# Shaping an antibody Fv against an archaeal RNA polymerase

The target is DNA-directed RNA polymerase from Candidatus Altarchaeota, possibly a single domain of it.

Target sequence: MSDEDLNTNNITIDESGKSVTVRVNPKLYKVHVIMRAADELIDDNHIIINGDPEKSIIVKFISKKDEVTREELLKTAYEFNTLLVAISGKG

Starting Fv, numbered sequentially along each chain: VH: EVQLVQSGAEVKKPGESLKISCKGSGYIFTNQSFAWVRQMPGKGLEWMGMIYLQLSDTRYSPSFQGQVTISADKSITTAYLQWSSLKASDTAMYYCARKEFVGRRRFEYWGQGTLVTVSS VL: DIVMTQTPLSSPVTLGQPASISCRSSQSLESLLRTTGLSWLQQRPGQPPRLLIYKASKRASGVPDRFSGSGAGTDFTLKISRVEAEDVGVYYCMQSVSEPYTFGGGTKVEIK

Folding the sequences together gives this model.
């Protein structure tokens, strides 16, 4: 099972092509890390956070741009994942 | 228009319990954080902690950890601050503030304050 | 904890003259990607705090343009270009970058 398969399984672009969803395991990243990572991306996105902080947290990014490409949405998801690692490493 | 309305002033004796409230109104956002801020008489502002309503995630300043309980009822968009046993040193003005998650890293909305007086 | 140090403690100002308030943080207030987590609050006598400036330099809704914020990293300034009677009160800087969120000690602006 490759890292690409795991990343792809937790990232979903909605059928409208306007939003990207990242599923986060709260056992890997504490809620405040998730919230802080999402907060870095708030200027460019509407962000909806749902789920159960004991099981699975779902972070949905809805681009504020009039037109958004699939590439841009995936970039947002990758940037979010990178922020999770960076914030978690700083403690 | 967003408003934060806090419960009324309280006069209490040491050892009594107290729960004060902060109700948000005027719009519906799904991702809200309510903070509690203490201002002792003649002093500056102190962040006590906050609650993120959607996930019921509660965060405390180390200075207030174990001293108070922050909670919420998201069905009525209300945050609470609670003491199990008040001390005279808890005499202060208590403000609630809402962190604009969408607006990021700012507390744009503030309640009117709840004065708590604890004396024998 | 990030320590926020404000100067001066008191700023008596002649009506119509400028005021300048400094805030220094013990750590950088720059976020990982884009923004500064520094706000300025005004507390008029007997009133709750009011947001004036966020992201170090952006005015909140309804705040007159005589208020301006500047700075980056660890050094920040709030300026009032022409102080009016309604500007009397205590001004606080606040960081919301790292928990616990912390405030400066406050600067009292008053008319002399």
């Amino acid at each position: 099972m490759s890292d690409e398969d795991l990343n792809t399984n937790n990232i979903t672009i909605d059928e409208s092509g306007k939003s990207v969803t990242v599923r986060v395991n709260p056992k890997l990243y504490k809620v405040h890390v998730i919230m802080r990572a999402a907060d870095e991306l708030i200027d460019d996105n509407h962000i909806i956070i749902n789920g159960d902080p004991e099981k699975s947290i779902i972070v949905k990014f809805i681009s504020k741009k009039d037109e958004v490409t699939r590439e841009e949405l995936l970039k947002t998801a990758y940037e979010f994942n990178t922020l999770l690692v960076a914030i978690s490493g700083k403690g | 228009e967003v408003q934060l309305v806090q419960s009324g002033a309280e006069v209490k004796k040491p050892g009594e319990s107290l729960k004060i409230s902060c109700k948000g109104s005027g719009y519906i956002f799904t991702n809200q954080s309510f903070a509690w801020v203490r201002q002792m008489p003649g002093k500056g502002l102190e962040w006590m902690g906050m609650i993120y309503l959607q996930l019921s995630d509660t965060r405390y300043s180390p200075s207030f950890q174990g001293q108070v309980t922050i909670s919420a009822d998201k069905s009525i968009t209300t945050a609470y601050l609670q003491w199990s046993s008040l001390k005279a040193s808890d005499t202060a003005m208590y403000y609630c503030a809402r962190k604009e998650f969408v607006g990021r890293r700012r507390f744009e909305y503030w309640g009117q304050g709840t004065l708590v007086t604890v004396s024998s | 904890d990030i320590v926020m140090t404000q100067t001066p403690l008191s700023s008596p100002v002649t009506l119509g003259q400028p005021a300048s308030i400094s805030c220094r943080s013990s750590q950088s207030l720059e976020s990982l990607l884009r923004t500064t987590g520094l706000s300025w609050l005004q507390q008029r006598p007997g009133q709750p705090p009011r947001l004036l400036i966020y992201k170090a330099s952006k005015r909140a809704s309804g705040v007159p343009d005589r208020f301006s914020g500047s700075g980056a990293g660890t050094d920040f300034t709030l300026k009032i270009s022409r102080v009016e009677a309604e500007d009397v009160g205590v001004y606080y800087c606040m960081q919301s970058v790292s928990e616990p969120y912390t405030f400066g000690g406050g600067t009292k602006v008053e008319i002399k």

All structures and binding effects described here are computed, and none has been measured.

## The heavy-chain loops and the light-chain flank

Step 1 makes heavy-chain Leu55→Gln and Phe101→Ile. The starting Fv cannot be placed reliably on the target, so we have no old contacts to inspect. Introduced together, the mutations are predicted to impair binding. The variant's placement is also uncertain, which leaves the loss unexplained.

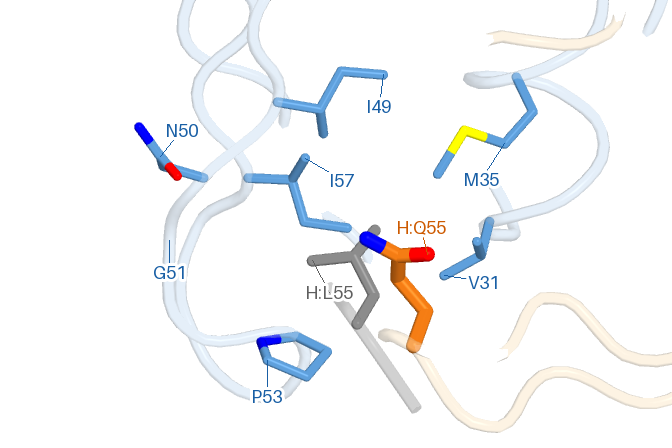
Heavy-chain Leu55→Gln near target Ile49, Asn50 and Ile57, with the old side chain gray, the new one orange and target residues blue. In every panel, a dashed line is a polar contact in that particular model; the description keeps to bonds found in a majority of the models.

Step 2 returns to the start with heavy-chain Leu55→Asn, Arg59→Tyr, Phe101→Trp and Arg105→Tyr. This binder is computed to underperform the starting design, again without a dependable structure to say why.

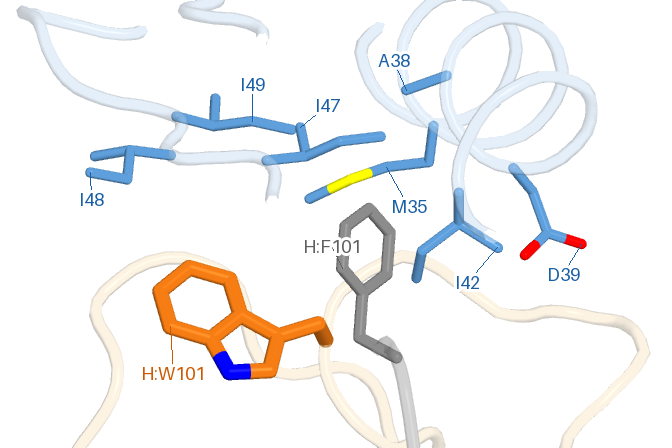
Heavy-chain Phe101→Trp, with target Met35, Asp39, Ile42 and Ile49.

Step 3 changes four polar residues whose partners are unknown: heavy-chain Asn31→Asp and Arg104→Lys, and light-chain Arg34→Glu and Lys55→Ser. Against the start, the set likely loses on predicted binding. The added negative charge might suit the acidic target poorly, but there are no trustworthy contacts to check.

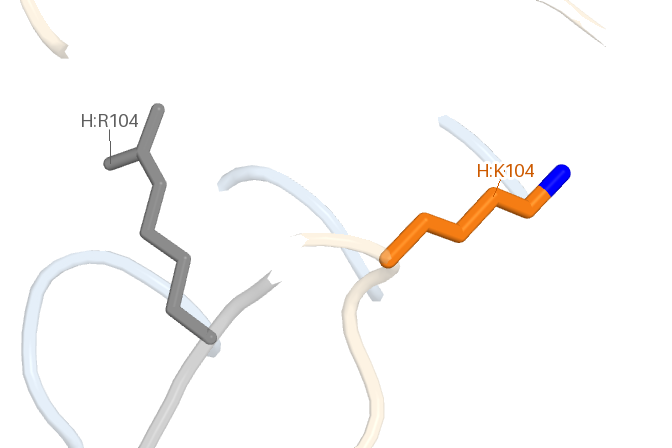
Heavy-chain Arg104→Lys in superimposed binders, with no target residue near enough to draw.

Step 4, also from the unplaced start, makes heavy-chain Gln54→Arg and Phe101→Ile with light-chain Thr35→His and Val97→Leu. Predicted affinity climbs, and this becomes the best design so far.

We now have an interface to read. Heavy-chain Arg54 hydrogen-bonds to target Asn50, and heavy-chain Ile101 rests against target Met35. Light-chain His35 lies against target Glu40 and bonds to its backbone, while light-chain Leu97 only grazes target Arg36. No single mutation can take the credit, and Ile101 was also part of the losing pair in step 1.

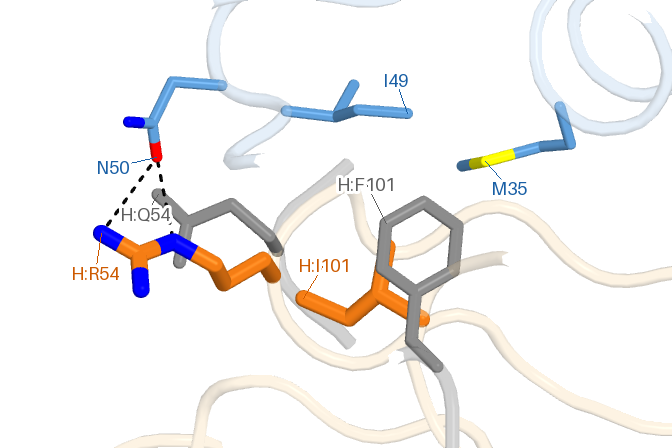
Heavy-chain Phe101→Ile and Gln54→Arg in superimposed binders, with target Met35, Ile49 and Asn50.

## The target's strand and neighbouring helices

Step 5 makes heavy-chain Asn31→Gln in CDR-H1, where the asparagine has no lasting target contact. The binder is expected to stick as well as the best design so far, and Asn31 stays. The longer amide reaches target Ile48 and bonds to the backbone of target Ile49, perhaps gaining only enough to pay for ordering a flexible side chain.

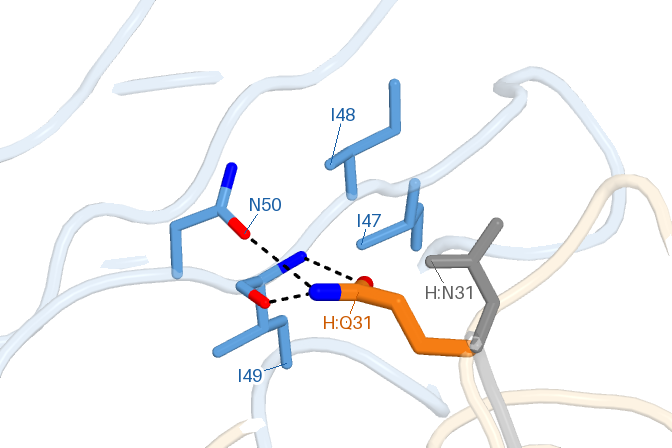
Heavy-chain Asn31→Gln beside target Ile47 to Asn50.

Step 6 makes heavy-chain Val102→Thr in CDR-H3, where the valine sits among target Ala38, Ile47 and Ile49. In the model, the variant performs on par with the best design so far and is not kept. Threonine leans on target Ile42 instead, suggesting that the valine's particular hydrophobic contacts are dispensable.

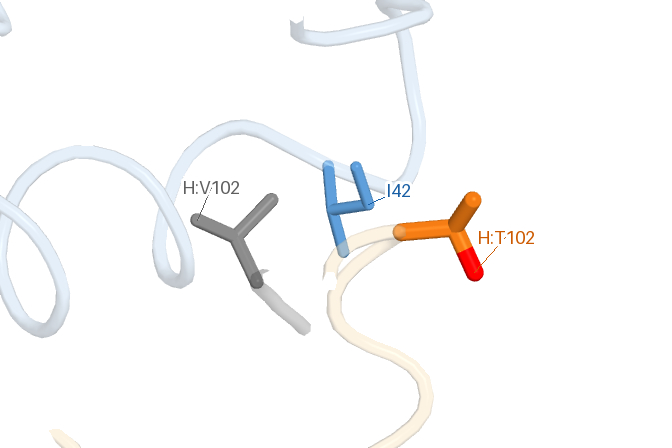
Heavy-chain Val102→Thr in superimposed binders, with target Ile42.

Step 7 combines heavy-chain Ser33→Phe and Val102→Gly with light-chain Leu32→Ile. The serine has no steady partner, and the valine sits as just described. The leucine touches target Leu83, Ile87 and Lys90, and its backbone bonds to target Glu40. Together, the mutations improve predicted binding, and all three are carried forward.

Heavy-chain Phe33 now covers target Met35, while heavy-chain Gly102 merely brushes target Asp39 and Ile42. Light-chain Ile32 keeps the leucine's contacts except target Lys90. Nearby, heavy-chain Tyr52 gains a hydrogen bond to the target Ile49 backbone. Burying methionine under an aromatic ring is a plausible source of the gain, though it is not tested separately.

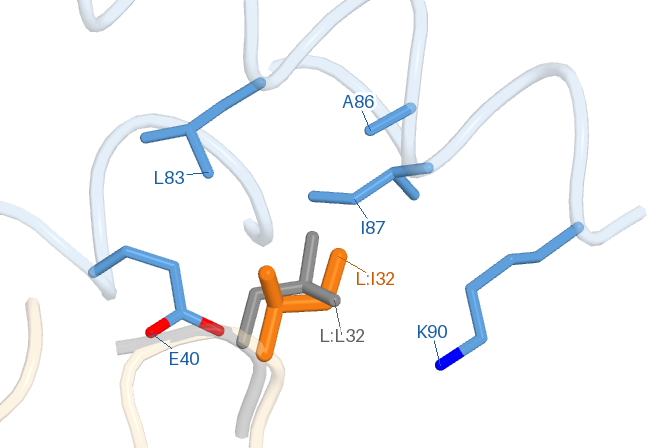
Light-chain Leu32→Ile, with target Glu40, Leu83, Ile87 and Lys90.

## CDR-H2 and its surroundings

Step 8 pairs heavy-chain Asn31→Gln with Leu55→Phe. The asparagine by now bonds to the target Ile47 backbone, and the leucine lies against target Asn50, Gly51 and Ile57. The binder is computed to perform like the best design so far, so neither mutation is kept.

The glutamine bonds to the backbone of both target Ile47 and Ile49, and the phenylalanine spreads onto target Val31, Met35, Ile49 and Pro53. New hydrogen bonds link heavy-chain Arg54 to the target Ile49 backbone and light-chain His35 to target Asp43, but heavy-chain Tyr52 lets go of target Ile49. Gains and losses may simply cancel.

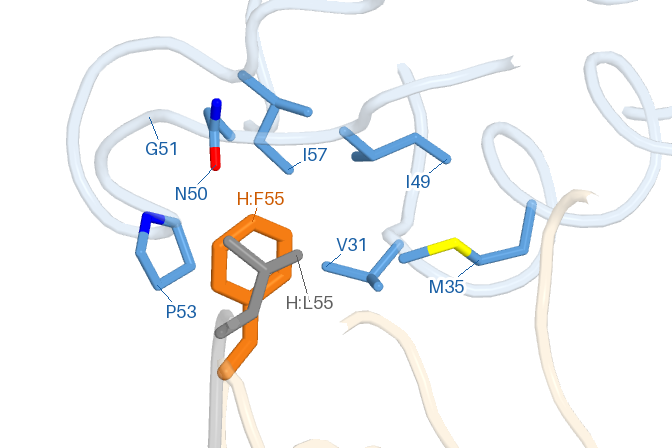
Heavy-chain Leu55→Phe among target Val31, Met35, Ile49, Pro53 and Ile57.

Step 9 makes heavy-chain Phe33→Tyr, Tyr52→Ile, Arg54→Tyr and Arg59→Ile. Both old rings touch target Met35, and Tyr52 also holds target Ile49. Arg54 touches target Ile48 and bonds to target Asn50, while Arg59 lies against target His32 and bonds to it. Against the best design so far, the set likely loses on predicted binding.

The new residues at 33 and 52 still reach target Met35, but Ile52 misses target Ile49, Tyr54 finds no stable partner, and Ile59 scarcely meets target His32. Heavy-chain Asn31 shifts its bond to the target Ile49 backbone. A new salt bridge from light-chain Glu99 to target Arg36 apparently cannot make up for the lost hydrogen bonds.

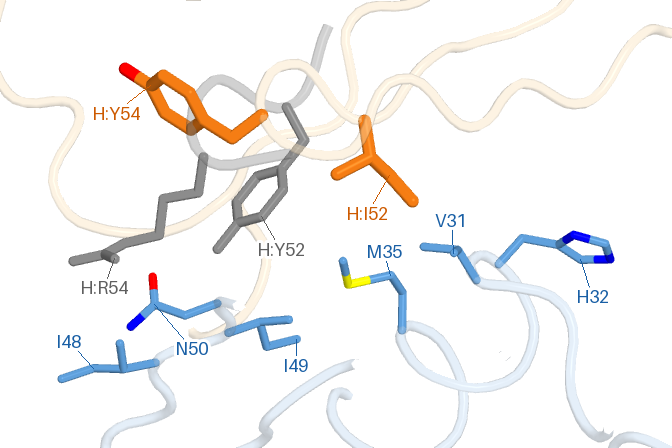
Heavy-chain Tyr52→Ile and Arg54→Tyr, with target His32, Met35, Ile49 and Asn50.

Step 10 makes heavy-chain Arg54→Leu, Arg59→Ser, Gly102→Ile and Gly103→His. The arginines bond to target Asn50 and His32, and the glycines only skim target Asp39 and Ile42. Modelled affinity slips, and the step 7 design stands.

Leu54 touches target Asn50 without a hydrogen bond, and Ser59 makes no steady contact. Ile102 meets target His46 and Ile47, while His103 hardly reaches target Ile42. Losing both arginines is a reasonable explanation, although bulk in place of the glycines could also strain CDR-H3.

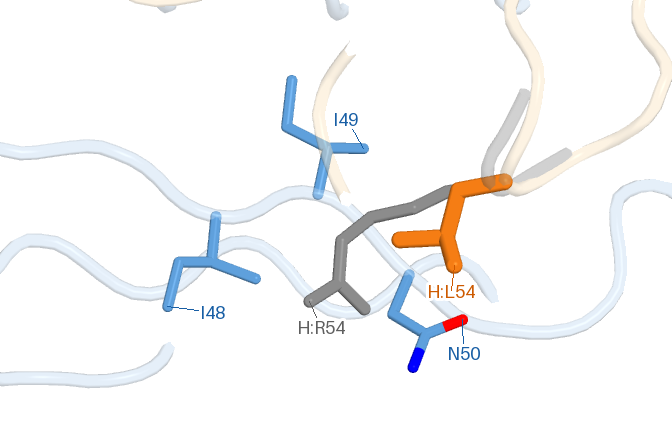
Heavy-chain Arg54→Leu beside target Ile48, Ile49 and Asn50.

Step 11 makes heavy-chain Asn31→Gln and Tyr52→Phe. The old residues bond to the target backbone at Ile47 and Ile49, respectively, and the tyrosine ring rests on target Met35 and Ile49. This binder is predicted to stick better than the best design so far, and both mutations are kept.

Phe52 preserves the ring contacts. Gln31 takes over the bond to the target Ile49 backbone, adds one to target Asn50, and lies along target Ile48 and Ile49. Heavy-chain Leu55 loses touch with target Gly51. Since Gln31 only tied earlier, the pair may cooperate, with removal of the hydroxyl leaving the strand to the glutamine.

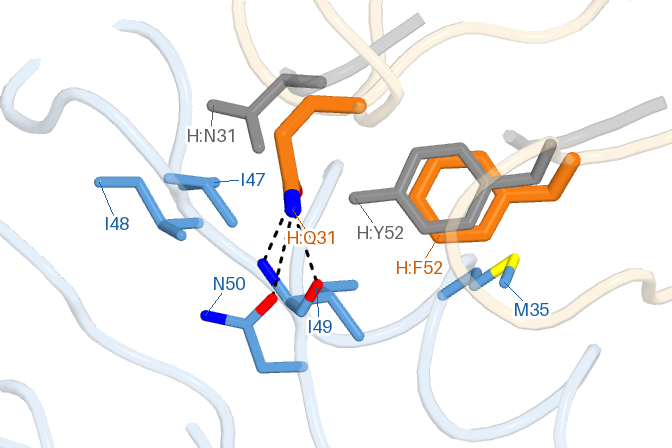
Heavy-chain Asn31→Gln and Tyr52→Phe, with target Met35 and Ile47 to Asn50.

Step 12 tries heavy-chain Leu55→Phe alone, replacing a leucine that touches target Asn50 and Ile57. The variant performs worse in the prediction than the best design so far. The ring adds target Met35, Ile49 and Pro53, but its heavy-chain neighbours suffer: Phe52 leaves target Ile49, Arg54 no longer lies against target Asn50, and Arg59 loses its bond to target His32. As in step 8, the larger side chain seems to gain contacts at their expense.

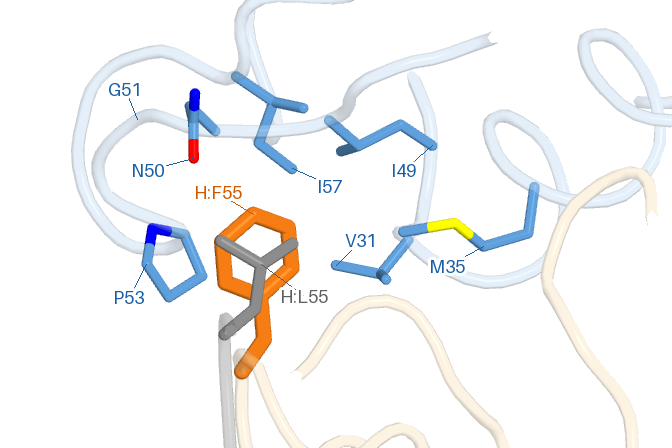
Heavy-chain Leu55→Phe, with target Met35, Ile49, Asn50, Pro53 and Ile57.

Step 13 makes heavy-chain Arg59→Gly, replacing the side chain that rests on and bonds to target His32. The mutation impairs computed binding. Glycine has no lasting target contact, and no other contact change appears, which suggests that the His32 interaction matters in its own right.

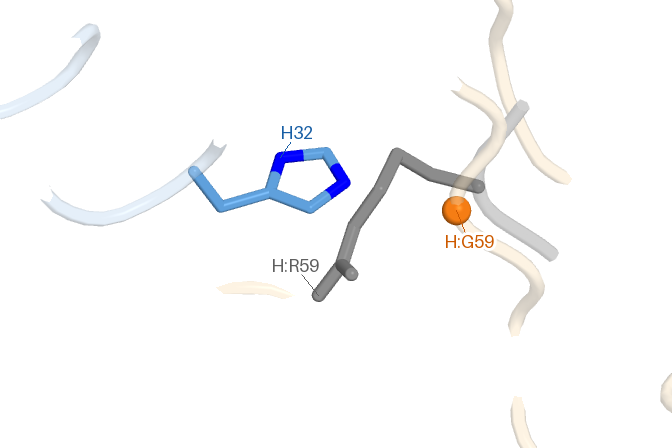
Heavy-chain Arg59→Gly beside target His32.

Step 14 makes heavy-chain Leu55→Ile and Gly103→His. The leucine touches target Asn50 and Ile57, and the glycine now has no steady partner. The binder is predicted to underperform the best design so far by a wide margin.

Ile55 contacts target Val31 and Met35 instead, and His103 only brushes target Asp39 and Ile42. Heavy-chain Arg59 loses its bond to target His32, and heavy-chain Arg105 its salt bridge to target Glu40. Either β-branching at 55 or losing the flexible glycine could shift the loops, and this pair cannot separate the two.

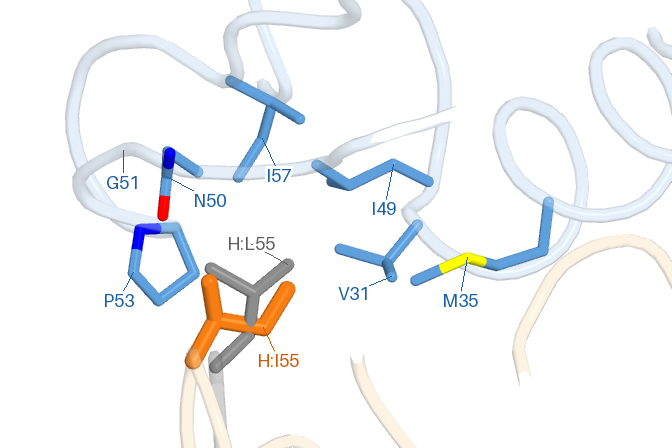
Heavy-chain Leu55→Ile, with target Val31, Met35, Asn50 and Ile57.

Step 15 makes heavy-chain Arg54→Phe, where the arginine lies against target Asn50 and bonds to it. Against the best design so far, it likely loses heavily on predicted binding. The ring touches target Ile49 and Asn50 but cannot donate a hydrogen bond. Heavy-chain Arg59 again loses its bond to target His32, while heavy-chain Arg104 gains contact with target Ile42. Packing seems a poor substitute for polar bonding here, consistent with the tyrosine and leucine variants.

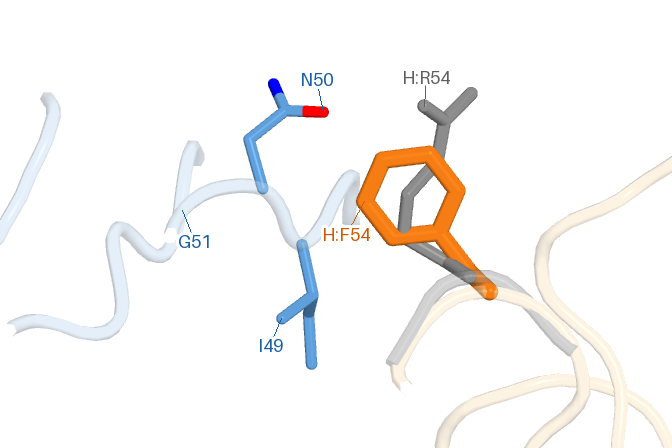
Heavy-chain Arg54→Phe beside target Ile49, Asn50 and Gly51.

## CDR-H3 between helix and strand

Step 16 makes heavy-chain Ile101→Tyr in the step 11 design, where the isoleucine touches target Met35 and Ile49. Predicted affinity climbs, and the mutation is kept.

Tyrosine retains both contacts, adds target Asp39 and Ile47, and hydrogen-bonds to the backbone of target Met35 and Asp39. A ring with a polar tip probably suits a hydrophobic groove bordered by helix backbone. The heavy-chain neighbours adjust: Gln31 and Arg54 trade some packing for bonds to the target backbone at Ile47 and Ile49, respectively, and Leu55 reaches target Ile49. Heavy-chain Arg105 loses its salt bridge to target Glu40, so that pairing appears dispensable.

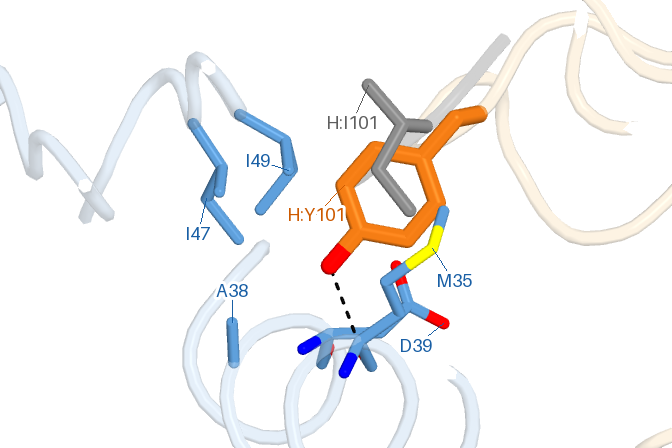
Heavy-chain Ile101→Tyr among target Met35, Ala38, Asp39, Ile47 and Ile49.

## The whole interface

The best design overall comes from step 16. It carries heavy-chain Gln31, Phe33, Phe52, Arg54, Tyr101 and Gly102, with light-chain Ile32, His35 and Leu97. Its interface is modelled with confidence, and it is predicted to bind far better than the start.

Final sequence: VH: EVQLVQSGAEVKKPGESLKISCKGSGYIFTQQFFAWVRQMPGKGLEWMGMIFLRLSDTRYSPSFQGQVTISADKSITTAYLQWSSLKASDTAMYYCARKEYGGRRRFEYWGQGTLVTVSS VL: DIVMTQTPLSSPVTLGQPASISCRSSQSLESILRHTGLSWLQQRPGQPPRLLIYKASKRASGVPDRFSGSGAGTDFTLKISRVEAEDVGVYYCMQSLSEPYTFGGGTKVEIK

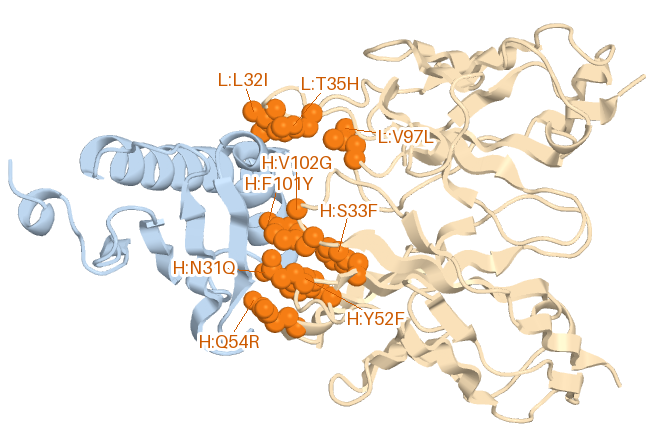
The final complex, with the target pale blue, the binder pale orange and side chains that differ from the start as orange spheres.

The predictions favor an aromatic core over target Met35 and Ile49, built from heavy-chain Phe33, Phe52 and Tyr101, with the tyrosine also bonding to the helix backbone. Around it they favor long hydrogen-bond donors: heavy-chain Gln31 and Arg54 along the target strand from Ile47 to Asn50, and heavy-chain Arg59 at target His32. Single mutations give the clearest support for Arg54, Arg59 and Tyr101.

On the acidic part of the helix, heavy-chain Arg105 pairs with target Asp39, and light-chain Ser31, Ile32, Leu33 and His35 hydrogen-bond with target Glu40. The two aliphatic residues also cover target Leu83, and light-chain Ile32 reaches target Ile87. None of these positions is tested alone.

The predictions argue against replacing heavy-chain Arg54 or Arg59 with hydrophobic or short residues, and against enlarging heavy-chain Leu55 to phenylalanine. With less certainty, they also disfavor heavy-chain Ile55 and His103. Extra contact seems to help only when the hydrogen bonds to the target's strand and His32 survive.